The surface this binder covers is a mostly helical face of a tetratricopeptide repeat protein from Clostridioides difficile. It has a hydrophobic middle, with asparagines, tyrosines and charged side chains around the edges.

The target sequence, possibly one domain of the full protein: MNFDGFPGYSDTTYNALDSINKSLKYLDKNDSDYKKNASNIYNLKGVILMFHKRFDEAQQYLNKALYFNKDNEDPKYNLNTIKNI

The starting design, a 92-residue minibinder: QLSKEAVKFMKRNLQEVIKEMEKILKKKEKKLEEAKDAAKEGGDEELEEEVEETEEEIKELKEILAELKELFKYLQSALKGSPFDFSEEELQ

Predicted structure:
């Protein structure tokens, strides 16, 4: 699937990026779900950067998502997608 | 090139982040109520600063949630009425 051809896609994903960045600061590092939540947020950031073809930056955040939760299948899938570009 | 599965994973992932932000917002709203009640009993500068800080955090969390929910709606719409090149079987 190629998202670049979907009307309004770039604006919507780009507008959400700032909010995704801001959400990180609200996570409680002492919460038992902290690592899972941080991984999810970094994965989202990585995916949005992929949508904007910023693959080097996306790869950094996808790797960070795996650092927080090695069992997160989403960044694994997304990194494989980048590898096959 | 992103797949229909990647969009599904993103949507699920986003829903989890939305749930967490809603949980945090709820906790902040409770904290604000408690701080306001304490300020009524003889608040000092520290309590007034806590109230103001918590109000700003709640405002920002609501803005974050609004943006994330708009993205979620967009992804749902993209999966249903997508101009994506999916086979009929994939679209259901």
């Amino acid at each position: 699937m190629n998202f670049d051809g979907f009307p309004g896609y770039s604006d919507t994903t780009y507008n959400a990026l700032d909010s995704i960045n801001k959400s990180l600061k609200y996570l409680d590092k002492n919460d038992s779900d902290y690592k899972k939540n941080a991984s999810n947020i970094y994965n989202l950031k990585g995916v949005i950067l992929m949508f904007h073809k910023r693959f080097d930056e996306a790869q950094q955040y996808l790797n960070k998502a795996l650092y927080f939760n090695k069992d997160n299948e989403d960044p694994k899938y997304n990194l494989n997608t980048i590898k096959n570009i | 090139q992103l797949s229909k599965e990647a969009v599904k994973f993103m949507k699920r992932n986003l829903q989890e982040v939305i749930k967490e932000m809603e949980k945090i917002l709820k906790k902040k709203e409770k904290k604000l109520e408690e701080a306001k009640d304490a300020a009524k009993e003889g608040g000092d500068e520290e309590l007034e600063e806590e109230v103001e800080e918590t109000e700003e955090e709640i405002k920002e969390l609501k803005e974050i949630l609004a943006e994330l929910k708009e993205l979620f709606k967009y992804l749902q719409s993209a999966l249903k009425g997508s101009p994506f090149d999916f086979s009929e079987e994939e679209l259901q």

The binder lays two helices across this face. The first runs from target Tyr77 and Phe51, over Leu44, toward Asn37. The second returns from target Tyr26, past Ser19 and Ala16, to Phe6. Each variant is made from the running best and compared with it. All structures and outcomes here come from computational prediction and assessment of the interface, and none is measured.

The first variant is E20Y/M21N/E57W/E63N, and its predicted consequence for complex formation is a large loss. Binder Tyr20 removes a negative charge near target Asp31 and lies against Leu27 and Asn37. However, binder Asn21 only grazes target Ser23, where methionine packed, and binder Ile24 loses target Tyr26 and Leu27. The poorer packing may outweigh any relief of repulsion.

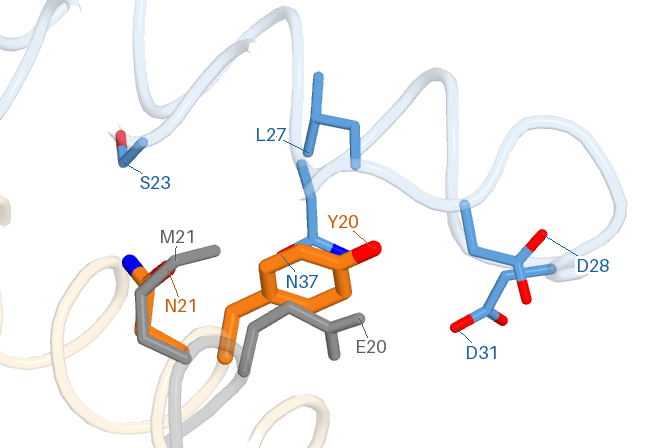
E20Y/M21N near target Ser23, Leu27, Asp31 and Asn37, with old side chains gray, new ones orange and target residues blue. Here and below, any dashes link polar atoms that lie close in one sampled model; the discussion ignores those that don't recur across predictions.

If A6D/E20L/E70A is introduced instead, binding is predicted to improve. Binder Leu20 also removes the charge near target Asp31, and rests against Asn37 and Ile41. Binder Asp6 hydrogen-bonds to target Tyr77, which alanine only brushed, while Ala70 gives up a marginal contact. Trading repulsion for hydrophobic packing is a plausible benefit, though no mutation is tested alone. This variant becomes the running best.

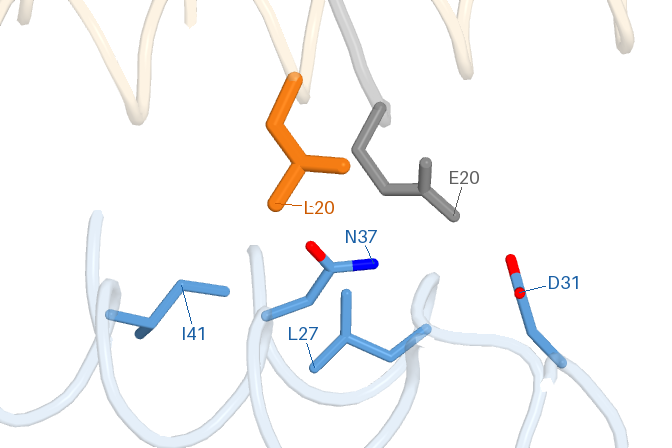
E20L with target Leu27, Asp31, Asn37 and Ile41.

The N13S/L14V/E60Y variant is expected to bind worse. Binder Asn13 hydrogen-bonds to target Asn43, Asp74 and Asn78, but the shorter serine reaches only Asn43. Binder Glu60 forms a salt bridge with target Lys25 and a hydrogen bond with Tyr26, and tyrosine keeps neither. Binder Val14 still meets target Leu44. Both helices thus lose polar contacts, and the binder shifts on the target.

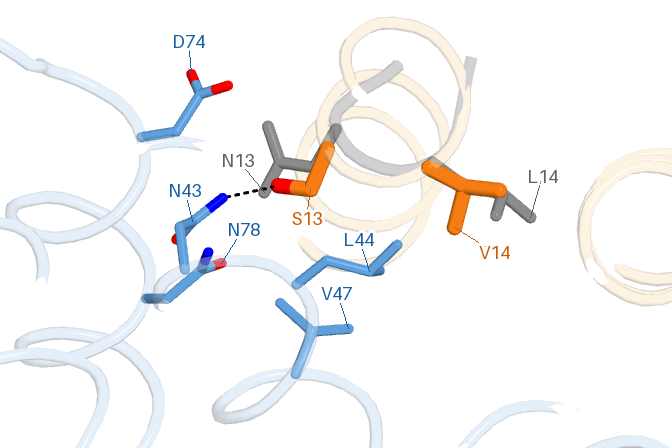
N13S/L14V with target Asn43, Leu44, Asp74 and Asn78.

For D6F/F9Y/I24M/L75V, the computed result is little difference in binding. Binder Phe6 exchanges the hydrogen bond to target Tyr77 for contact with Val47, Met50 and Phe51, and binder Tyr9 adds a hydrogen bond to target Asp74. Meanwhile, binder Met24 loosens from target Tyr26, and binder Val75 loses target Phe51. Gains and losses may cancel, and the running best stays.

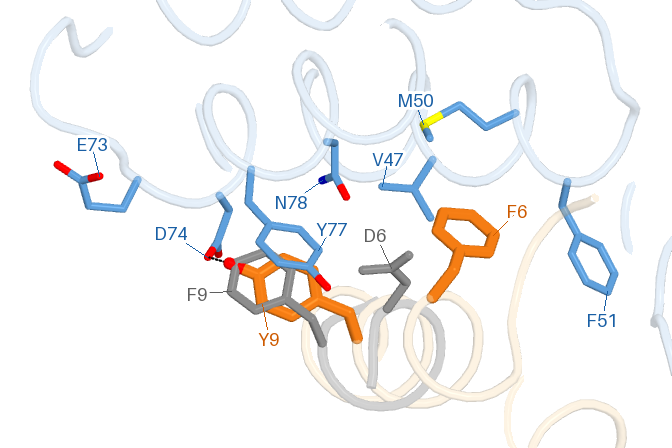
D6F/F9Y with target Val47, Met50, Phe51, Asp74 and Tyr77.

With D6Y/F9L/M21Q/L71Y in the binder, predicted binding stays about the same. Binder Tyr6 hydrogen-bonds to the backbone of target Val47, and binder Tyr71 to target His52. Binder Leu9 keeps target Tyr77 but loses Asp74 and Asn78, while binder Gln21 still meets target Ser23. New hydrogen bonds need not pay, since polar groups give up water to form them. These mutations are not kept.

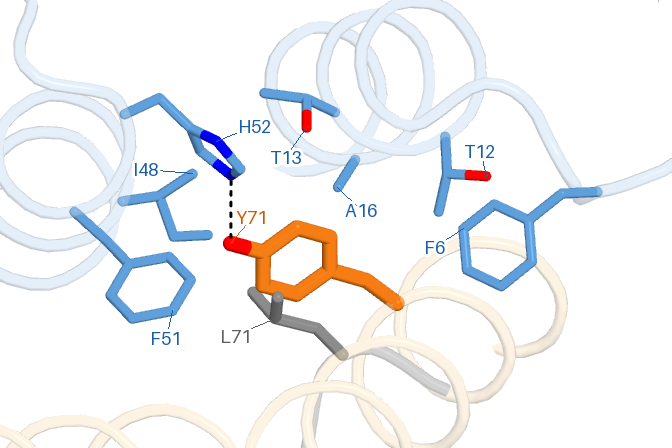
L71Y with target Thr12, Thr13, Ala16, Ile48 and His52.

The L2I/E5A/E57S/E60L variant binds worse in the prediction. Binder Ile2 adds contact with target Phe6, and binder Ala5 loses only a faint one with target Tyr77. Binder Ser57 swaps packing against target Tyr26 for a backbone hydrogen bond. The likelier cost is binder Leu60, which has no carboxylate to pair with target Lys25 or accept a hydrogen bond from Tyr26.

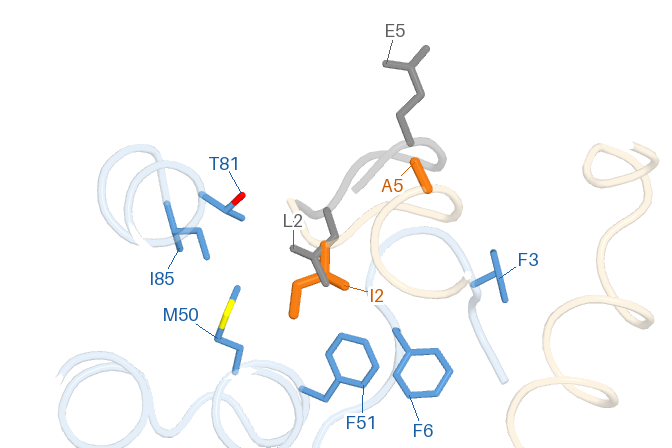
L2I/E5A with target Phe3, Phe6, Met50 and Phe51.

D6M/E60R/I64R brings a large loss in modelled binding. Binder Met6 leaves target Tyr77 for Met50 and Phe51. Binder Arg60 loses the glutamate's polar contacts, and binder Arg64, although it pairs with target Asp18, sits close to target Lys22. Placing arginines beside the target's Lys22 and Lys25 probably turns a favorable charge match into an unfavorable one.

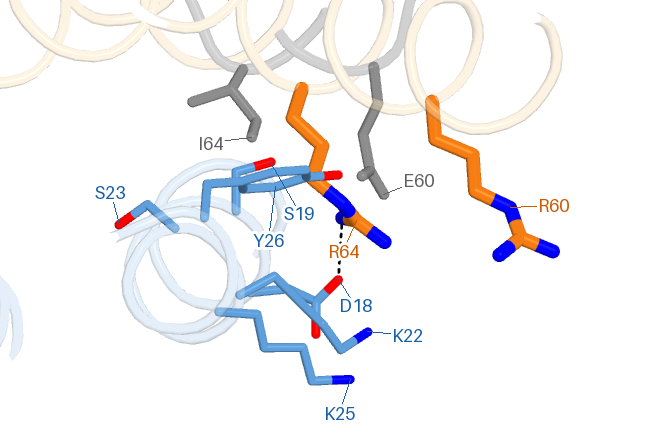
E60R/I64R with target Asp18, Lys22, Lys25 and Tyr26.

If the binder carries V17A/L20F/E60G/L75M, binding is expected to weaken. Binder Ala17 keeps target Leu44 but no longer reaches Asn40 or Ile41, although binder Phe20 touches both. Binder Met75 preserves the contact with target Phe51. Binder Gly60 removes the salt bridge to target Lys25, and glycine also tends to destabilize a helix, so there are several possible causes.

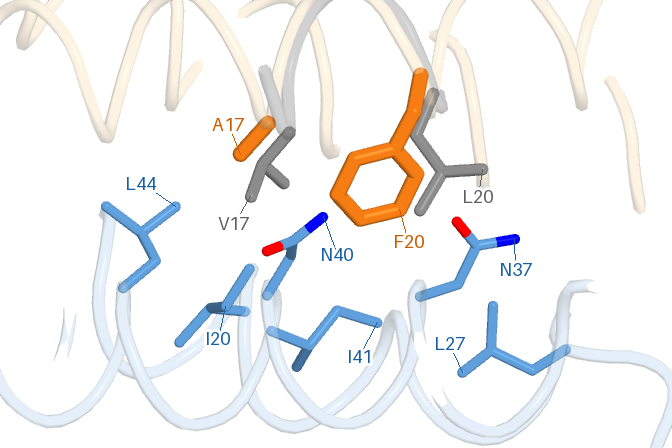
V17A/L20F with target Asn37, Asn40, Ile41 and Leu44.

The E5L/L20I/I24V/L68R variant is predicted to bind far worse. Binder Leu68 has no stable target contact in the running best, whereas arginine hydrogen-bonds to target Ser19 and Ser23 and lies against Ile20. Yet the binder shifts, its Phe9 loses target Asp74 and Asn78, and its new Ile20 misses target Ile41. Accommodating a long, charged side chain may disturb the fit elsewhere.

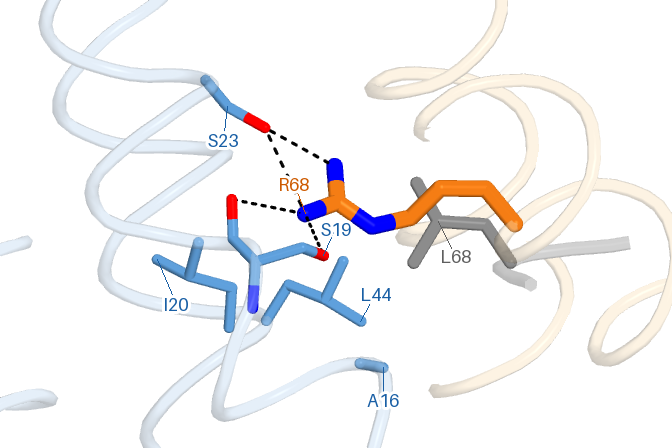
L68R with target Ala16, Ser19, Ile20 and Ser23.

For E5D/E16T/E67N/G81Q, the predicted consequence is a gain in binding. Binder Glu16 sat near the like charge of target Asp74, and the neutral threonine instead rests against target Asn40. Binder Asn67 keeps target Asn15 and adds a hydrogen bond to Ser19, while binder Leu68 settles against target Ala16. Binder Asp5 and Gln81 make little or no contact, so positions 16 and 67 are the likelier contributors. All four mutations pass into the new running best.

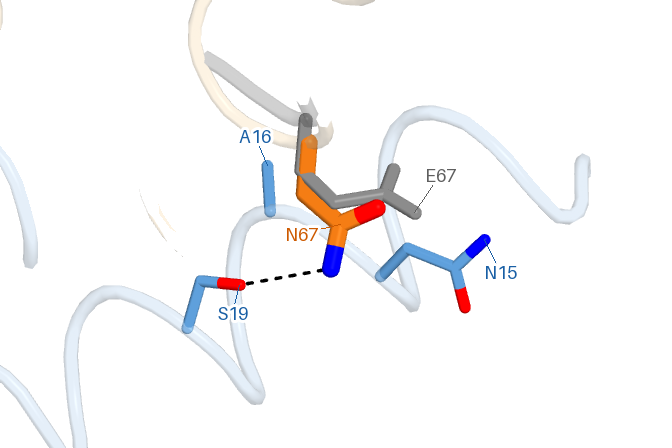
E67N with target Asn15, Ala16 and Ser19.

If F9P/E60L/L68A is added, computed binding weakens greatly. Binder Pro9 abandons the ring's contacts with target Asp74, Tyr77 and Asn78, and proline can distort a helix. Binder Leu60 again loses the polar links to target Lys25 and Tyr26, and binder Ala68 leaves target Ala16. Damage at both ends of the interface may explain the size of the loss.

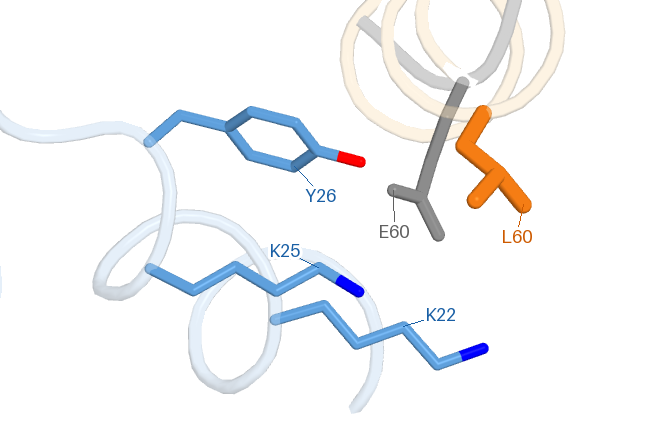
E60L with target Lys22, Lys25 and Tyr26.

The L2F/M10Y/N13F/E63K variant is expected to bind about equally well. Binder Phe2 spreads from target Phe51 onto Phe3, Met50 and Thr81, while binder Tyr10 keeps target Val47 and Phe51. Binder Phe13 replaces the asparagine's hydrogen bonds with packing against target Val47, Asp74 and Asn78. Those bonds therefore seem replaceable when other contacts compensate. The running best is unchanged.

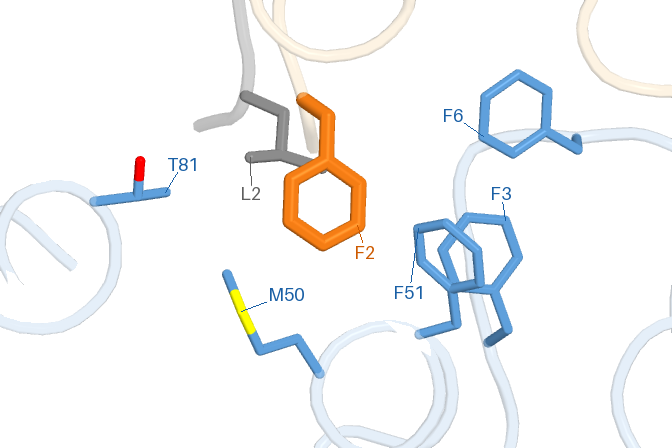
L2F with target Phe3, Met50, Phe51 and Thr81.

D6Q/F9I/L20P/L68D gives a loss in predicted binding. Binder Gln6 drops the hydrogen bond to target Tyr77, and binder Ile9 retains only Tyr77 among its target partners. Binder Pro20 loses target Leu27 and Ile41 and may strain the helix. Binder Asp68 hardly reaches target Ala16, and its charge is probably ill suited to that nonpolar spot.

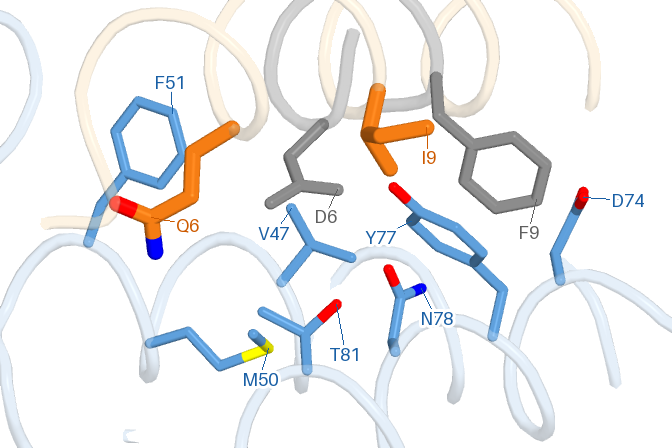
D6Q/F9I with target Phe51, Asp74, Tyr77 and Asn78.

If Q1G/M10Y/E57D/L71F is introduced, modelled binding stays about level. Binder Phe71 extends from target Thr12 and Ala16 to Thr13, Ile48 and Phe51, and binder Tyr10 trades target Met50 for Phe6. Binder Asp57 still meets target Tyr26, and position 1 remains peripheral. Losses elsewhere, including the hydrogen bond from binder Asn13 to target Asp74, may offset the added packing. Nothing is carried forward.

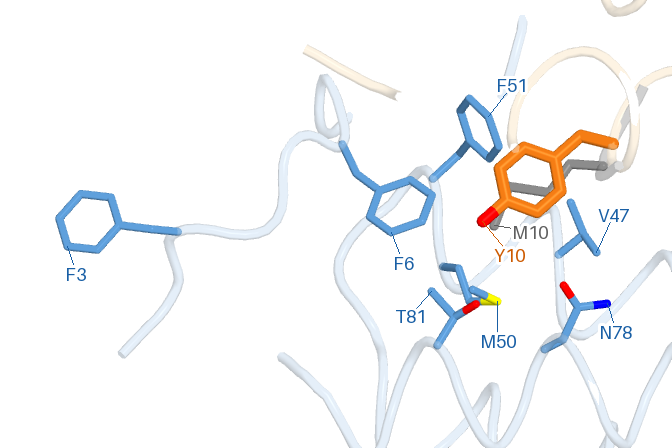
M10Y with target Phe6, Val47, Met50 and Phe51.

The M10F/R12K/L61I variant is computed to bind about as well as the running best, which it does not replace. Binder Phe10 covers the same target Val47, Met50 and Phe51 as methionine, and binder Ile61 stays on target Tyr26. Binder Lys12 gains a salt bridge with target Asp74, and the contacts do not explain why no net benefit follows.

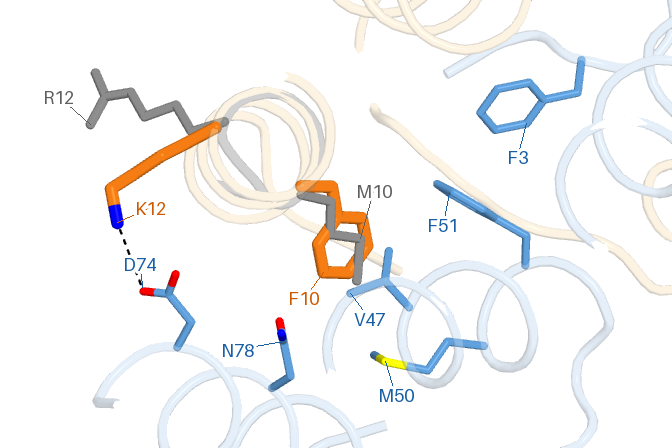
M10F/R12K with target Val47, Met50, Phe51 and Asp74.

D5T/L14D/A70L makes no clear difference to predicted complex formation and is not kept. Binder positions 5 and 70 only skim the target before and after. Binder Asp14 largely gives up the leucine's contact with target Leu44. A charge beside a hydrophobic residue would usually be costly, and the contacts leave this tolerance unexplained.

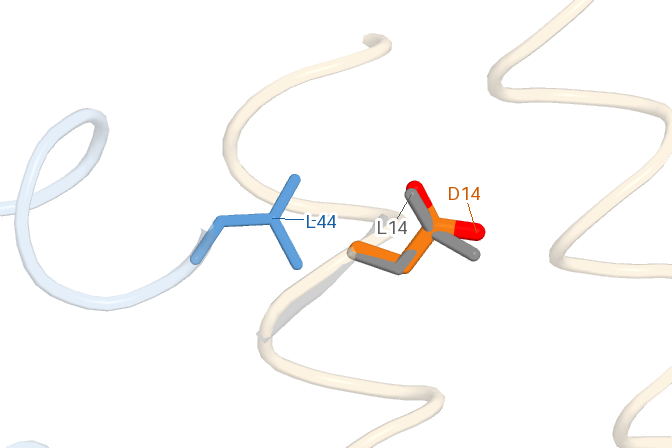
L14D with target Leu44.

With F9N/Y74M/L75I, binding is expected to stay about the same. Binder Asn9 keeps only target Tyr77, binder Met74 moves from target Phe6 to Pro7 and Thr12, and binder Ile75 retains target Phe51. A new salt bridge from binder Arg12 to target Asp74 may compensate. An aromatic ring at binder position 9 appears dispensable here, but the running best stands.

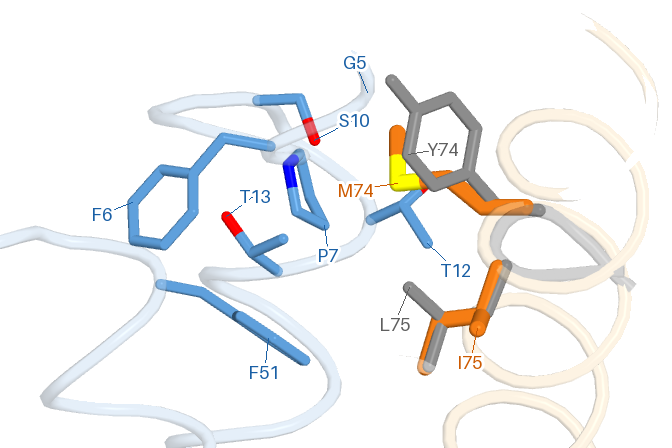
Y74M/L75I with target Phe6, Pro7, Thr12 and Phe51.

The Q1H/D6N/A78M variant is predicted to bind about equally well and is not adopted. Binder His1 remains marginal, and binder Asn6 exchanges the hydrogen bond to target Tyr77 for contact with Thr81. Binder Met78 meets target Phe51 where alanine met Phe6. These look like roughly even trades at the edge of the interface.

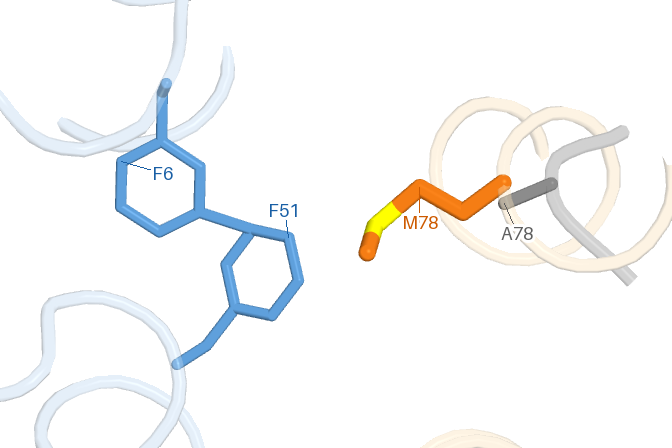
A78M with target Phe6 and Phe51.

The best design overall combines A6D/E20L/E70A with E5D/E16T/E67N/G81Q. It is predicted to bind far better than the starting design, and its interface is modelled with confidence.

Its sequence: QLSKDDVKFMKRNLQTVIKLMEKILKKKEKKLEEAKDAAKEGGDEELEEEVEETEEEIKELKEILANLKALFKYLQSALKQSPFDFSEEELQ

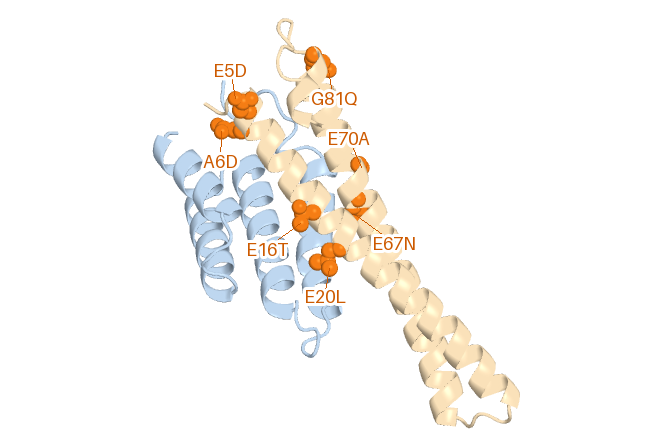
The final complex, with the target pale blue, the binder pale orange and side chains that differ from the start as orange spheres.

Because the mutations come in groups, preferences at single positions remain inferences. The most consistent is for glutamate at binder position 60, lying against target Lys22, pairing with Lys25 and hydrogen-bonding to Tyr26. Every variant that replaces it has weaker predicted binding. The predictions also favor neutral side chains near the target's acidic residues: binder Leu20 avoids repulsion from target Asp31 while packing against Leu27, Asn37 and Ile41, and binder Thr16 avoids repulsion from target Asp74. Binder Asn67 offers a suitable polar partner for target Ser19.

Around these positions, the favored design keeps aliphatic side chains at binder positions 17, 24, 64 and 68, and a hydrophobic residue at position 10 over target Val47 and Phe51. Binder Asn13 supplies hydrogen bonds, although a variant with phenylalanine there holds level. Binder positions 6, 9, 10, 71 and 75 each accept several side chains, and extra aromatic bulk there brings no clear predicted gain. The predictions disfavor variants that put arginines beside the target's lysines, proline in the first helix, a charged or very small residue at binder position 68, or a ring or beta-branched side chain in place of binder Leu20.